# Nanobody variants against a Spirosoma PAS domain-containing protein

The target was a PAS domain-containing protein from Spirosoma.

Target sequence: MNPGKEYAAMIREQNKSAQILPLCMAWEFMPRPIQRTVHYESETLNKLARTNRWQLPSVLRQLMGQPEWALIVTDPWQIIQYVNEPFELMTGYNRDEVIGWKPSFLQGAQTDVAARQRMKLAIEQEKPNKEMVLNYHKDGSTYWCDITIFPVRNDRQQLVNFIALEQEMVL

Starting nanobody, numbered sequentially along the chain: EVQLQASGGGLVQAGGSLRLSCAASRSILDFLSMGWYRQAPGKQRELVASINRAGALNYPDSVKGRFAISRDNAENTVYLQMNSLKPEDTAVYYCNTLTSDYEKFWGQGTQVTVSS

In silico complex, binder last:
Amino acid sequence: MNPGKEYAAMIREQNKSAQILPLCMAWEFMPRPIQRTVHYESETLNKLARTNRWQLPSVLRQLMGQPEWALIVTDPWQIIQYVNEPFELMTGYNRDEVIGWKPSFLQGAQTDVAARQRMKLAIEQEKPNKEMVLNYHKDGSTYWCDITIFPVRNDRQQLVNFIALEQEMVL
Amino acid sequence: EVQLQASGGGLVQAGGSLRLSCAASRSILDFLSMGWYRQAPGKQRELVASINRAGALNYPDSVKGRFAISRDNAENTVYLQMNSLKPEDTAVYYCNTLTSDYEKFWGQGTQVTVSS
């Protein structure tokens, strides 16, 4: 059983409960840590979207609505601005430690060079890209990662971010 | 609304040193990250150094070991110490910040020119 997949399913279920269950006295015994986690991440993504005036492609918006994805938001220079809790659980890195790094820190000696070059080229061309790459957890163990990267533009068609959606593959 | 004022640029001989300063108009304690970027004529702007709220540092290989970013929270200022300067370090240098509201602000550039 993939822990990241089970976690994503749990987040989706709790997200539905939190959105359906208003913050009223009838629901005061709800599990606050799970509910709080879902609320915070949703609010942060909304703040990022407003601040950067995102014009999301519909496919990206649909994928971001699925809570099982590990998510990375970078600026145009690939500097991490935000990661979600599924990313933290999948990789072993905390959000606060990776802000300001480049996502390539997850790659290492066993990562396919050709896949790294294809991702680099797609980013330079500001095009969507999908790769399966070998990444490294914080403890140094490897995992196969399905990565889809989208360029994100604002309402003036200027590149403002890249959003990566990532999932650990069970192999 | 954050204003960033970069200063400390100038002309320096190869092998020399400069220290850039980036003063913020408010407290920098809760900024998620602050960084220095540079843009040489005909080239894209590139990261030179960053420091995040947890104190983690990031440098590209081209400057690692020669440049050091630091911050002074009491002065609301971020510094870039540049040592062993080379002509290829010639560029306009910009500082920026990512605030806790996920807003990015840029300072005005300061010119660094390294003569051979």

All structures and effects below come from modelling and, though plausible, have not been checked by experiment.

## S33A + N52R

In the binder's CDR1, S33 only grazed target I99. In CDR2, N52 hydrogen-bonded to the backbone of target D96, E97 and I99, where a helix runs into a loop.

The pair was predicted to be strongly deleterious, and the starting design remained the current lead. The model could not place the variant reliably on the target. Arginine is probably too long to reproduce the close backbone bonds of asparagine, although neither swap was tested alone.

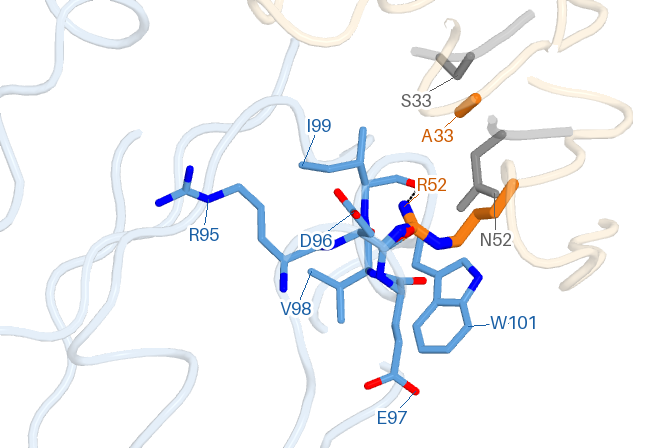
N52R and S33A near target D96, E97 and I99, with old side chains in gray, new ones in orange and target residues in blue. The close-ups each come from a single predicted structure, whose polar contacts are dashed; only those that persist from model to model count as bonds in the text.

## Y102R

The binder's Y102, in CDR3, lay against target T44 and L48 on a helix and Y82 on a strand.

Computed binding fell sharply, and no dependable binding pose emerged. Trading an aromatic ring for a charged group likely suited this largely nonpolar patch poorly.

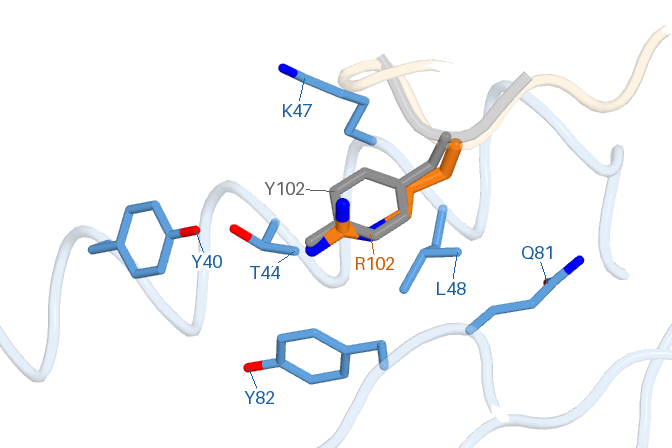
Y102R, laid onto the earlier design's pose, near target T44, K47, L48 and Y82.

## L32H + Y102L

This variant changed binder L32, a CDR1 residue resting on target I99, and replaced the Y102 ring that met target T44, L48 and Y82.

It was predicted to be highly deleterious, again leaving the pose uncertain. Histidine is more polar than leucine, and leucine has less reach than tyrosine, so either swap could have weakened a nonpolar contact.

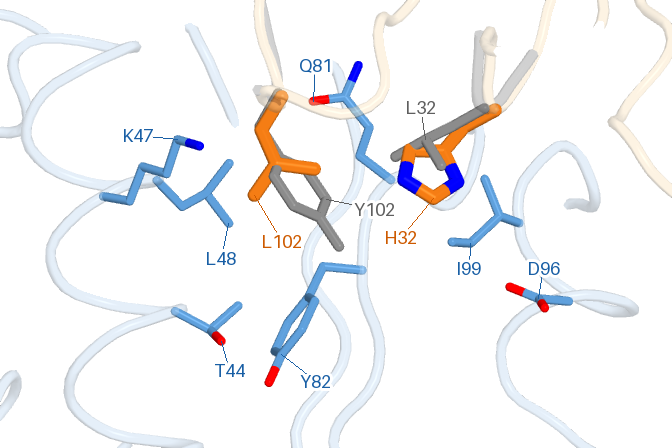
Y102L and L32H with target T44, L48, Y82 and I99.

## S50A

The binder's S50, in CDR2, made a hydrogen bond to the backbone of G100 in a target loop.

The swap was predicted to be neutral and was not kept. Alanine has no hydroxyl and only brushed G100. The lost bond apparently contributed little, perhaps because water could satisfy the same backbone group.

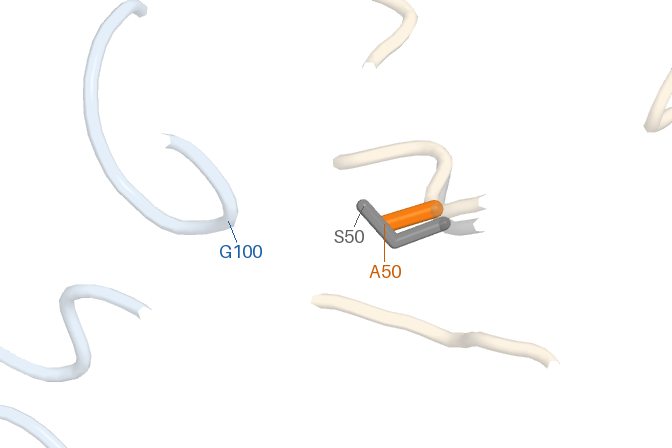
S50A beside target G100.

## A54V

Binder A54, also in CDR2, made only glancing contact with D96 on a target helix.

Computed binding went up, and this variant became the current lead. Valine packed against target D96 and E97, while binder L57 gained a backbone hydrogen bond to target W101. Even acidic residues have nonpolar carbons to pack against, and valine's extra methyl groups probably filled space that alanine had left open.

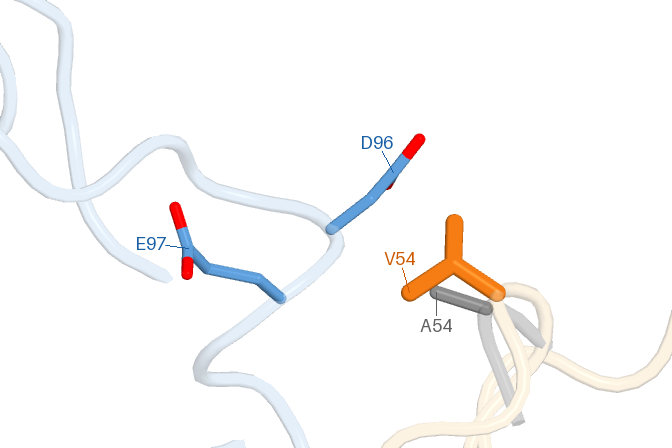
A54V beside target D96 and E97.

## N58S

In the current lead, CDR2 residue N58 hydrogen-bonded to the backbone of target G100 and leaned on target W101.

Serine was predicted to be beneficial, so N58S joined A54V in the current lead. S58 kept the W101 contact but gave up the hydrogen bond, and binder S50 now packed against G100. The smaller side chain may have let CDR2 settle more comfortably on the target loop. A hydrogen bond is not always worth the room its side chain takes.

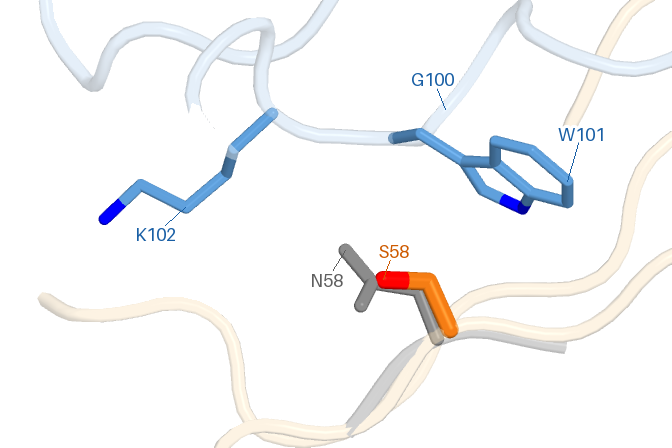
N58S near target G100 and W101.

## A56S + K104Q

Binder A56, in CDR2, sat against target E97 and W101. K104, in CDR3, had started out in a salt bridge with target D75 but by now only skimmed D75 and Q81, both on strands.

Together the swaps raised computed binding, and both were carried into the current lead. S56 kept alanine's packing and added a hydrogen bond to the E97 backbone, while Q104 hydrogen-bonded to D75. Binder D101 also gained a backbone hydrogen bond to target T51, and binder Y102 reached target K47. The binder lost its L32 packing on I99, its S50 packing on G100 and its R45 backbone bond to W77. The new polar contacts plausibly outweighed these losses, but the gain could not be assigned to either swap.

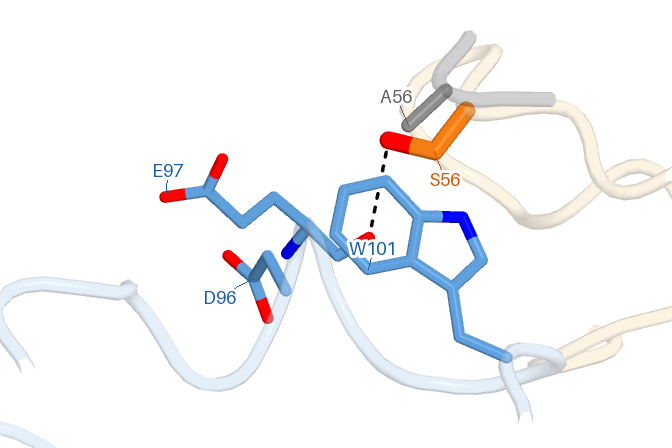
A56S near target D96, E97 and W101.

## S58N + Y102F

Binder S58, which rested on target W101, went back to asparagine. Binder Y102, which contacted target T44, K47, L48 and Y82, lost its hydroxyl.

Computed binding went down, and the variant was dropped. N58 recovered its bond to the G100 backbone, and F102 held every tyrosine contact except Y82. Because the variant undid an earlier favorable swap, position 58 might explain the decline without any harm from phenylalanine.

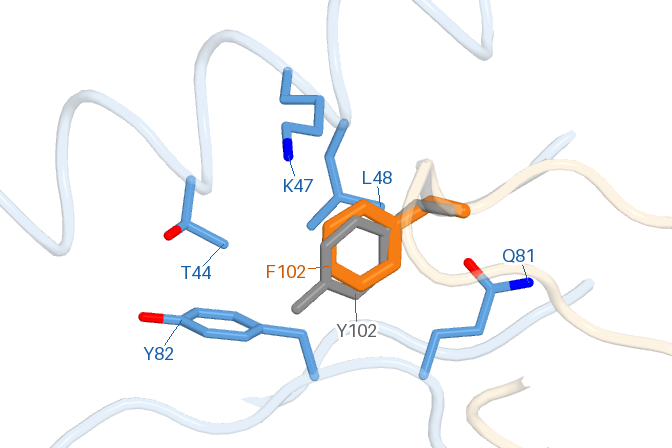
Y102F near target T44, K47, L48 and Y82.

## R53S

The binder's R53, in CDR2, had formed a salt bridge with target D96 in the starting design but was only marginally in contact in the current lead.

The predicted effect was neutral, so arginine stayed. S53 made no lasting contact with the target. A loose, probably exposed charge pair seemed to offer little that could be lost.

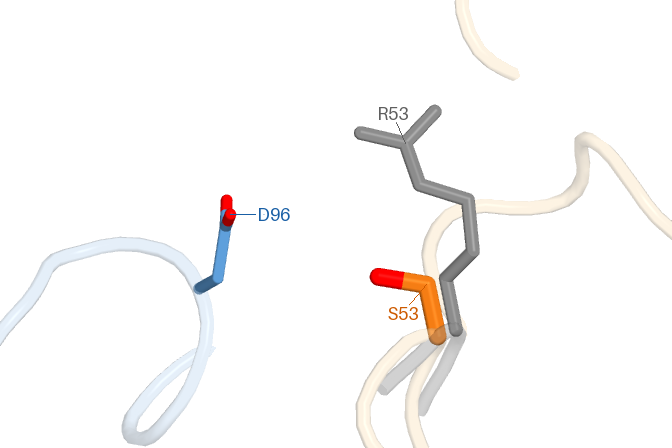
R53S near target D96.

## L57M + S58V

Both CDR2 residues met target W101, L57 through a backbone hydrogen bond and S58 through packing.

This combination was predicted to be deleterious and was set aside. V58 still touched W101, but M57 had no consistent contact, and binder S56 lost both its hydrogen bond and its packing with target E97. Fresh contacts from binder L32 to I99 and V54 to E97 did not appear to compensate. The swaps may have shifted CDR2, though their separate roles were unresolved.

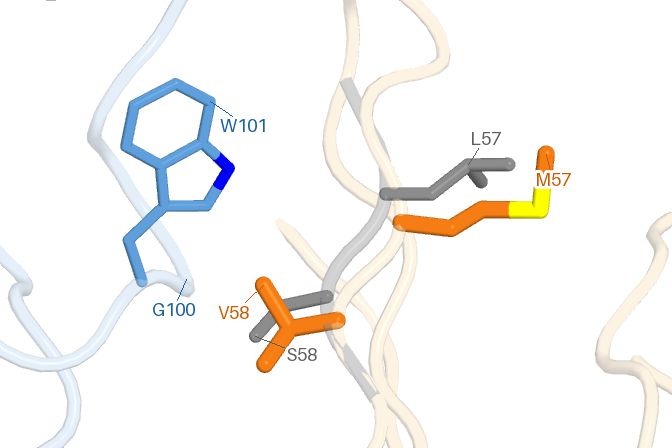
S58V and L57M near target G100 and W101.

## Y102M + Q104T

In CDR3, Y102 covered target T44, K47, L48 and Y82, and Q104 hydrogen-bonded to target D75.

Computed binding was essentially unchanged, and the current lead stood. M102 retained T44, K47 and L48, whereas T104 lost D75 and only grazed Q81. Binder D101 lost its bond to T51, but binder L32, R53 and V54 picked up contacts with target I99, D96 and E97, respectively. Long, flexible methionine may have mimicked much of the ring's packing, or the gains elsewhere may have masked a cost.

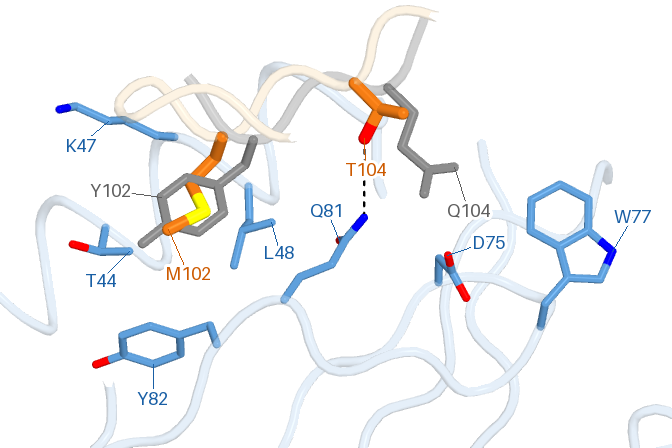
Y102M and Q104T with target T44, K47, L48, D75, Q81 and Y82.

## Y102V

Here valine alone replaced the binder tyrosine that spanned target T44, K47, L48 and Y82.

The swap was predicted to be deleterious and was not adopted. V102 touched T44, L48 and Q81 but missed K47 and Y82. Binder D101 lost its backbone bond to target T51, although R53 regained its salt bridge with target D96. Valine was probably too short to cover the patch.

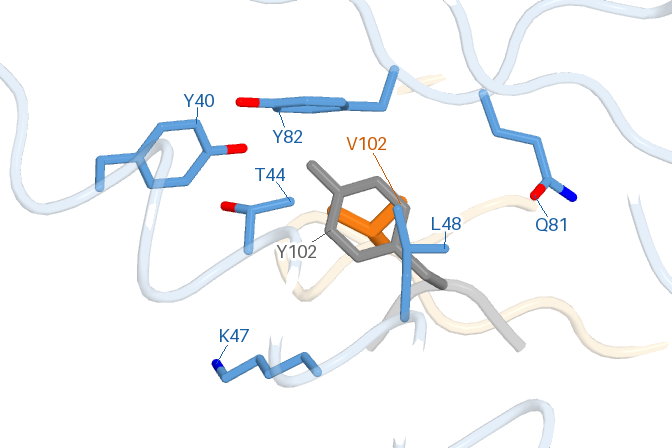
Y102V near target T44, K47, L48, Q81 and Y82.

## V54P + Y102W

Binder V54 packed against target D96 in the current lead, while Y102 occupied the patch formed by target T44, K47, L48 and Y82.

Computed binding dropped steeply, ruling out the pair. P54 still met D96. W102 kept T44, L48 and Y82 and added packing and a hydrogen bond to the backbone of Q81, but lost K47. Binder S56 came away from target E97, and binder E103 from target T51, despite gains by binder L32, R45 and R53. Rigid proline may have distorted CDR2, or bulky tryptophan may have displaced CDR3.

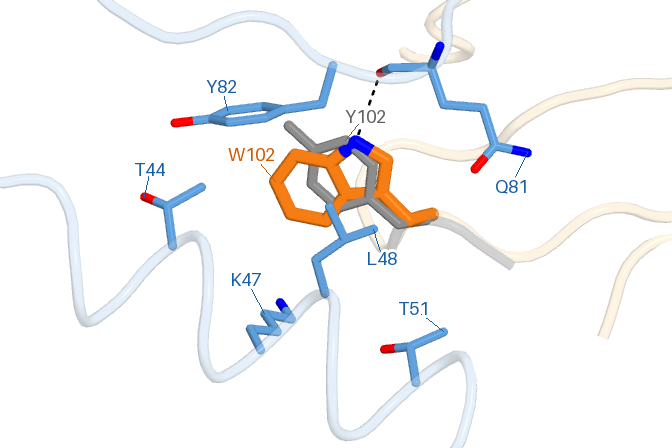
Y102W near target T44, K47, L48, T51, Q81 and Y82.

## Y102I

Isoleucine was next placed at binder position 102, where tyrosine met target T44, K47, L48 and Y82.

A strongly deleterious effect was predicted, and tyrosine was retained. I102 reached only L48 and Y82. Binder Y37, S56 and D101 lost contacts with target I79, E97 and T51, respectively, while binder R45 and V54 made gains. Hydrophobicity alone seemed insufficient, since a side chain branched close to the backbone apparently could not extend along the helix to K47.

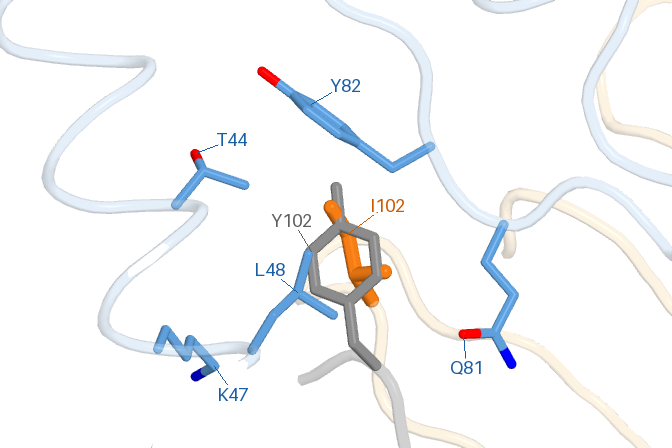
Y102I near target T44, K47, L48 and Y82.

## L57R

The binder's L57 used its backbone to hydrogen-bond with target W101.

Arginine was predicted to be neutral, leaving the current lead in place. R57 made only faint contact with W101, and binder S50 gained packing on target G100. The side chain probably pointed away from the interface. The result also suggested that losing this backbone bond did not, by itself, explain the decline with L57M + S58V.

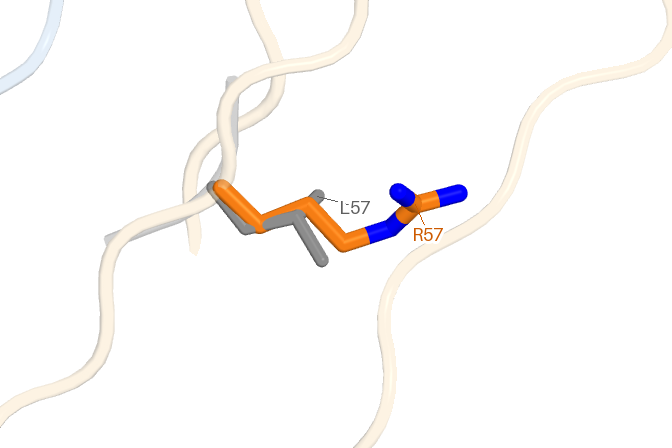
L57R, with no target residue close enough to be drawn.

## S58R + Y102V

This variant replaced binder S58, next to target W101, together with Y102 and its contacts to target T44, K47, L48 and Y82.

Computed binding went down by a wide margin, and the variant was discarded. R58 still packed against W101, but V102 met only L48 and Q81. Binder L57 and D101 lost their backbone bonds to target W101 and T51, while Q104 gained a bond to target Q81. The fall exceeded that of Y102V alone, suggesting that a large side chain at position 58 added a penalty.

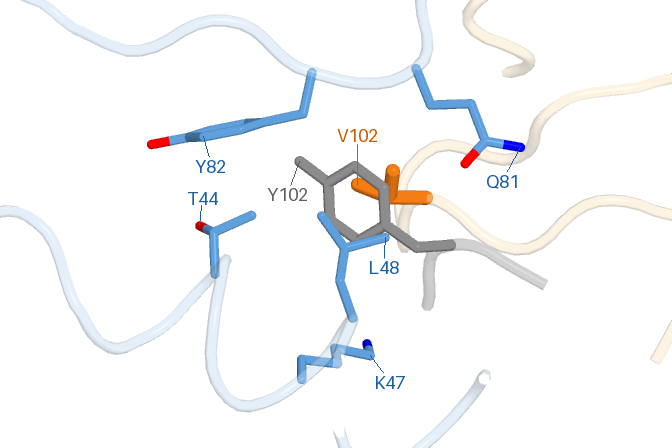
Y102V near target T44, K47, L48, Q81 and Y82.

## The final design and what the predictions favor

The best design carried A54V + A56S + N58S + K104Q. Its computed binding was far above that of the starting nanobody, and its interface was modelled with confidence.

Final sequence: EVQLQASGGGLVQAGGSLRLSCAASRSILDFLSMGWYRQAPGKQRELVASINRVGSLSYPDSVKGRFAISRDNAENTVYLQMNSLKPEDTAVYYCNTLTSDYEQFWGQGTQVTVSS

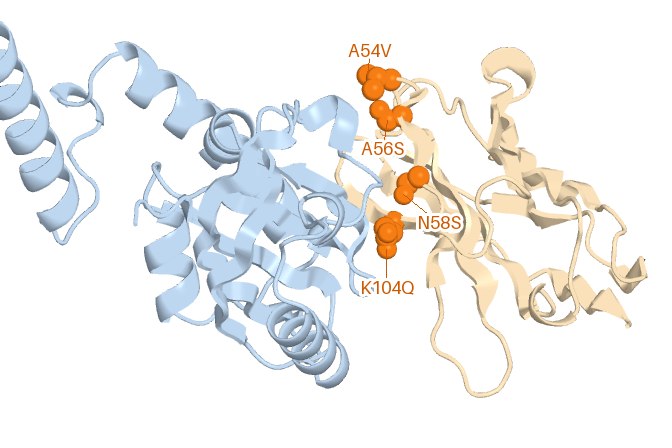
The final complex, with the target in pale blue, the binder in pale orange and side chains that differ from the start as orange spheres.

Along target D96 to W101, the predictions favored compact CDR2 side chains that fit closely: valine at binder position 54, serine at 58 and, as part of a pair with Q104, serine at 56. Binder N52 bonded to the target backbone throughout the gains and appeared worth keeping. Positions 50, 53 and 57 each tolerated the swap tested alone there.

At target T44, K47, L48 and Y82, the predictions favored a long, uncharged side chain at binder position 102. Tyrosine was never bettered, and only methionine, paired with Q104T, matched it. Around it, binder D101 formed a salt bridge with target K47, E103 rested on T51, L98 met Q81 and Q104 bonded to D75. The unchanged framework completed the interface, with Y37, R45 and W106 on target W77, Y37 and L47 on target I79, and Y37 bonded to target D75.

The predictions argued against a charged or short, branched side chain at binder position 102, and against anything larger than serine at 58. N52R, L32H, V54P and Y102W also called for caution, although each was seen only alongside another swap.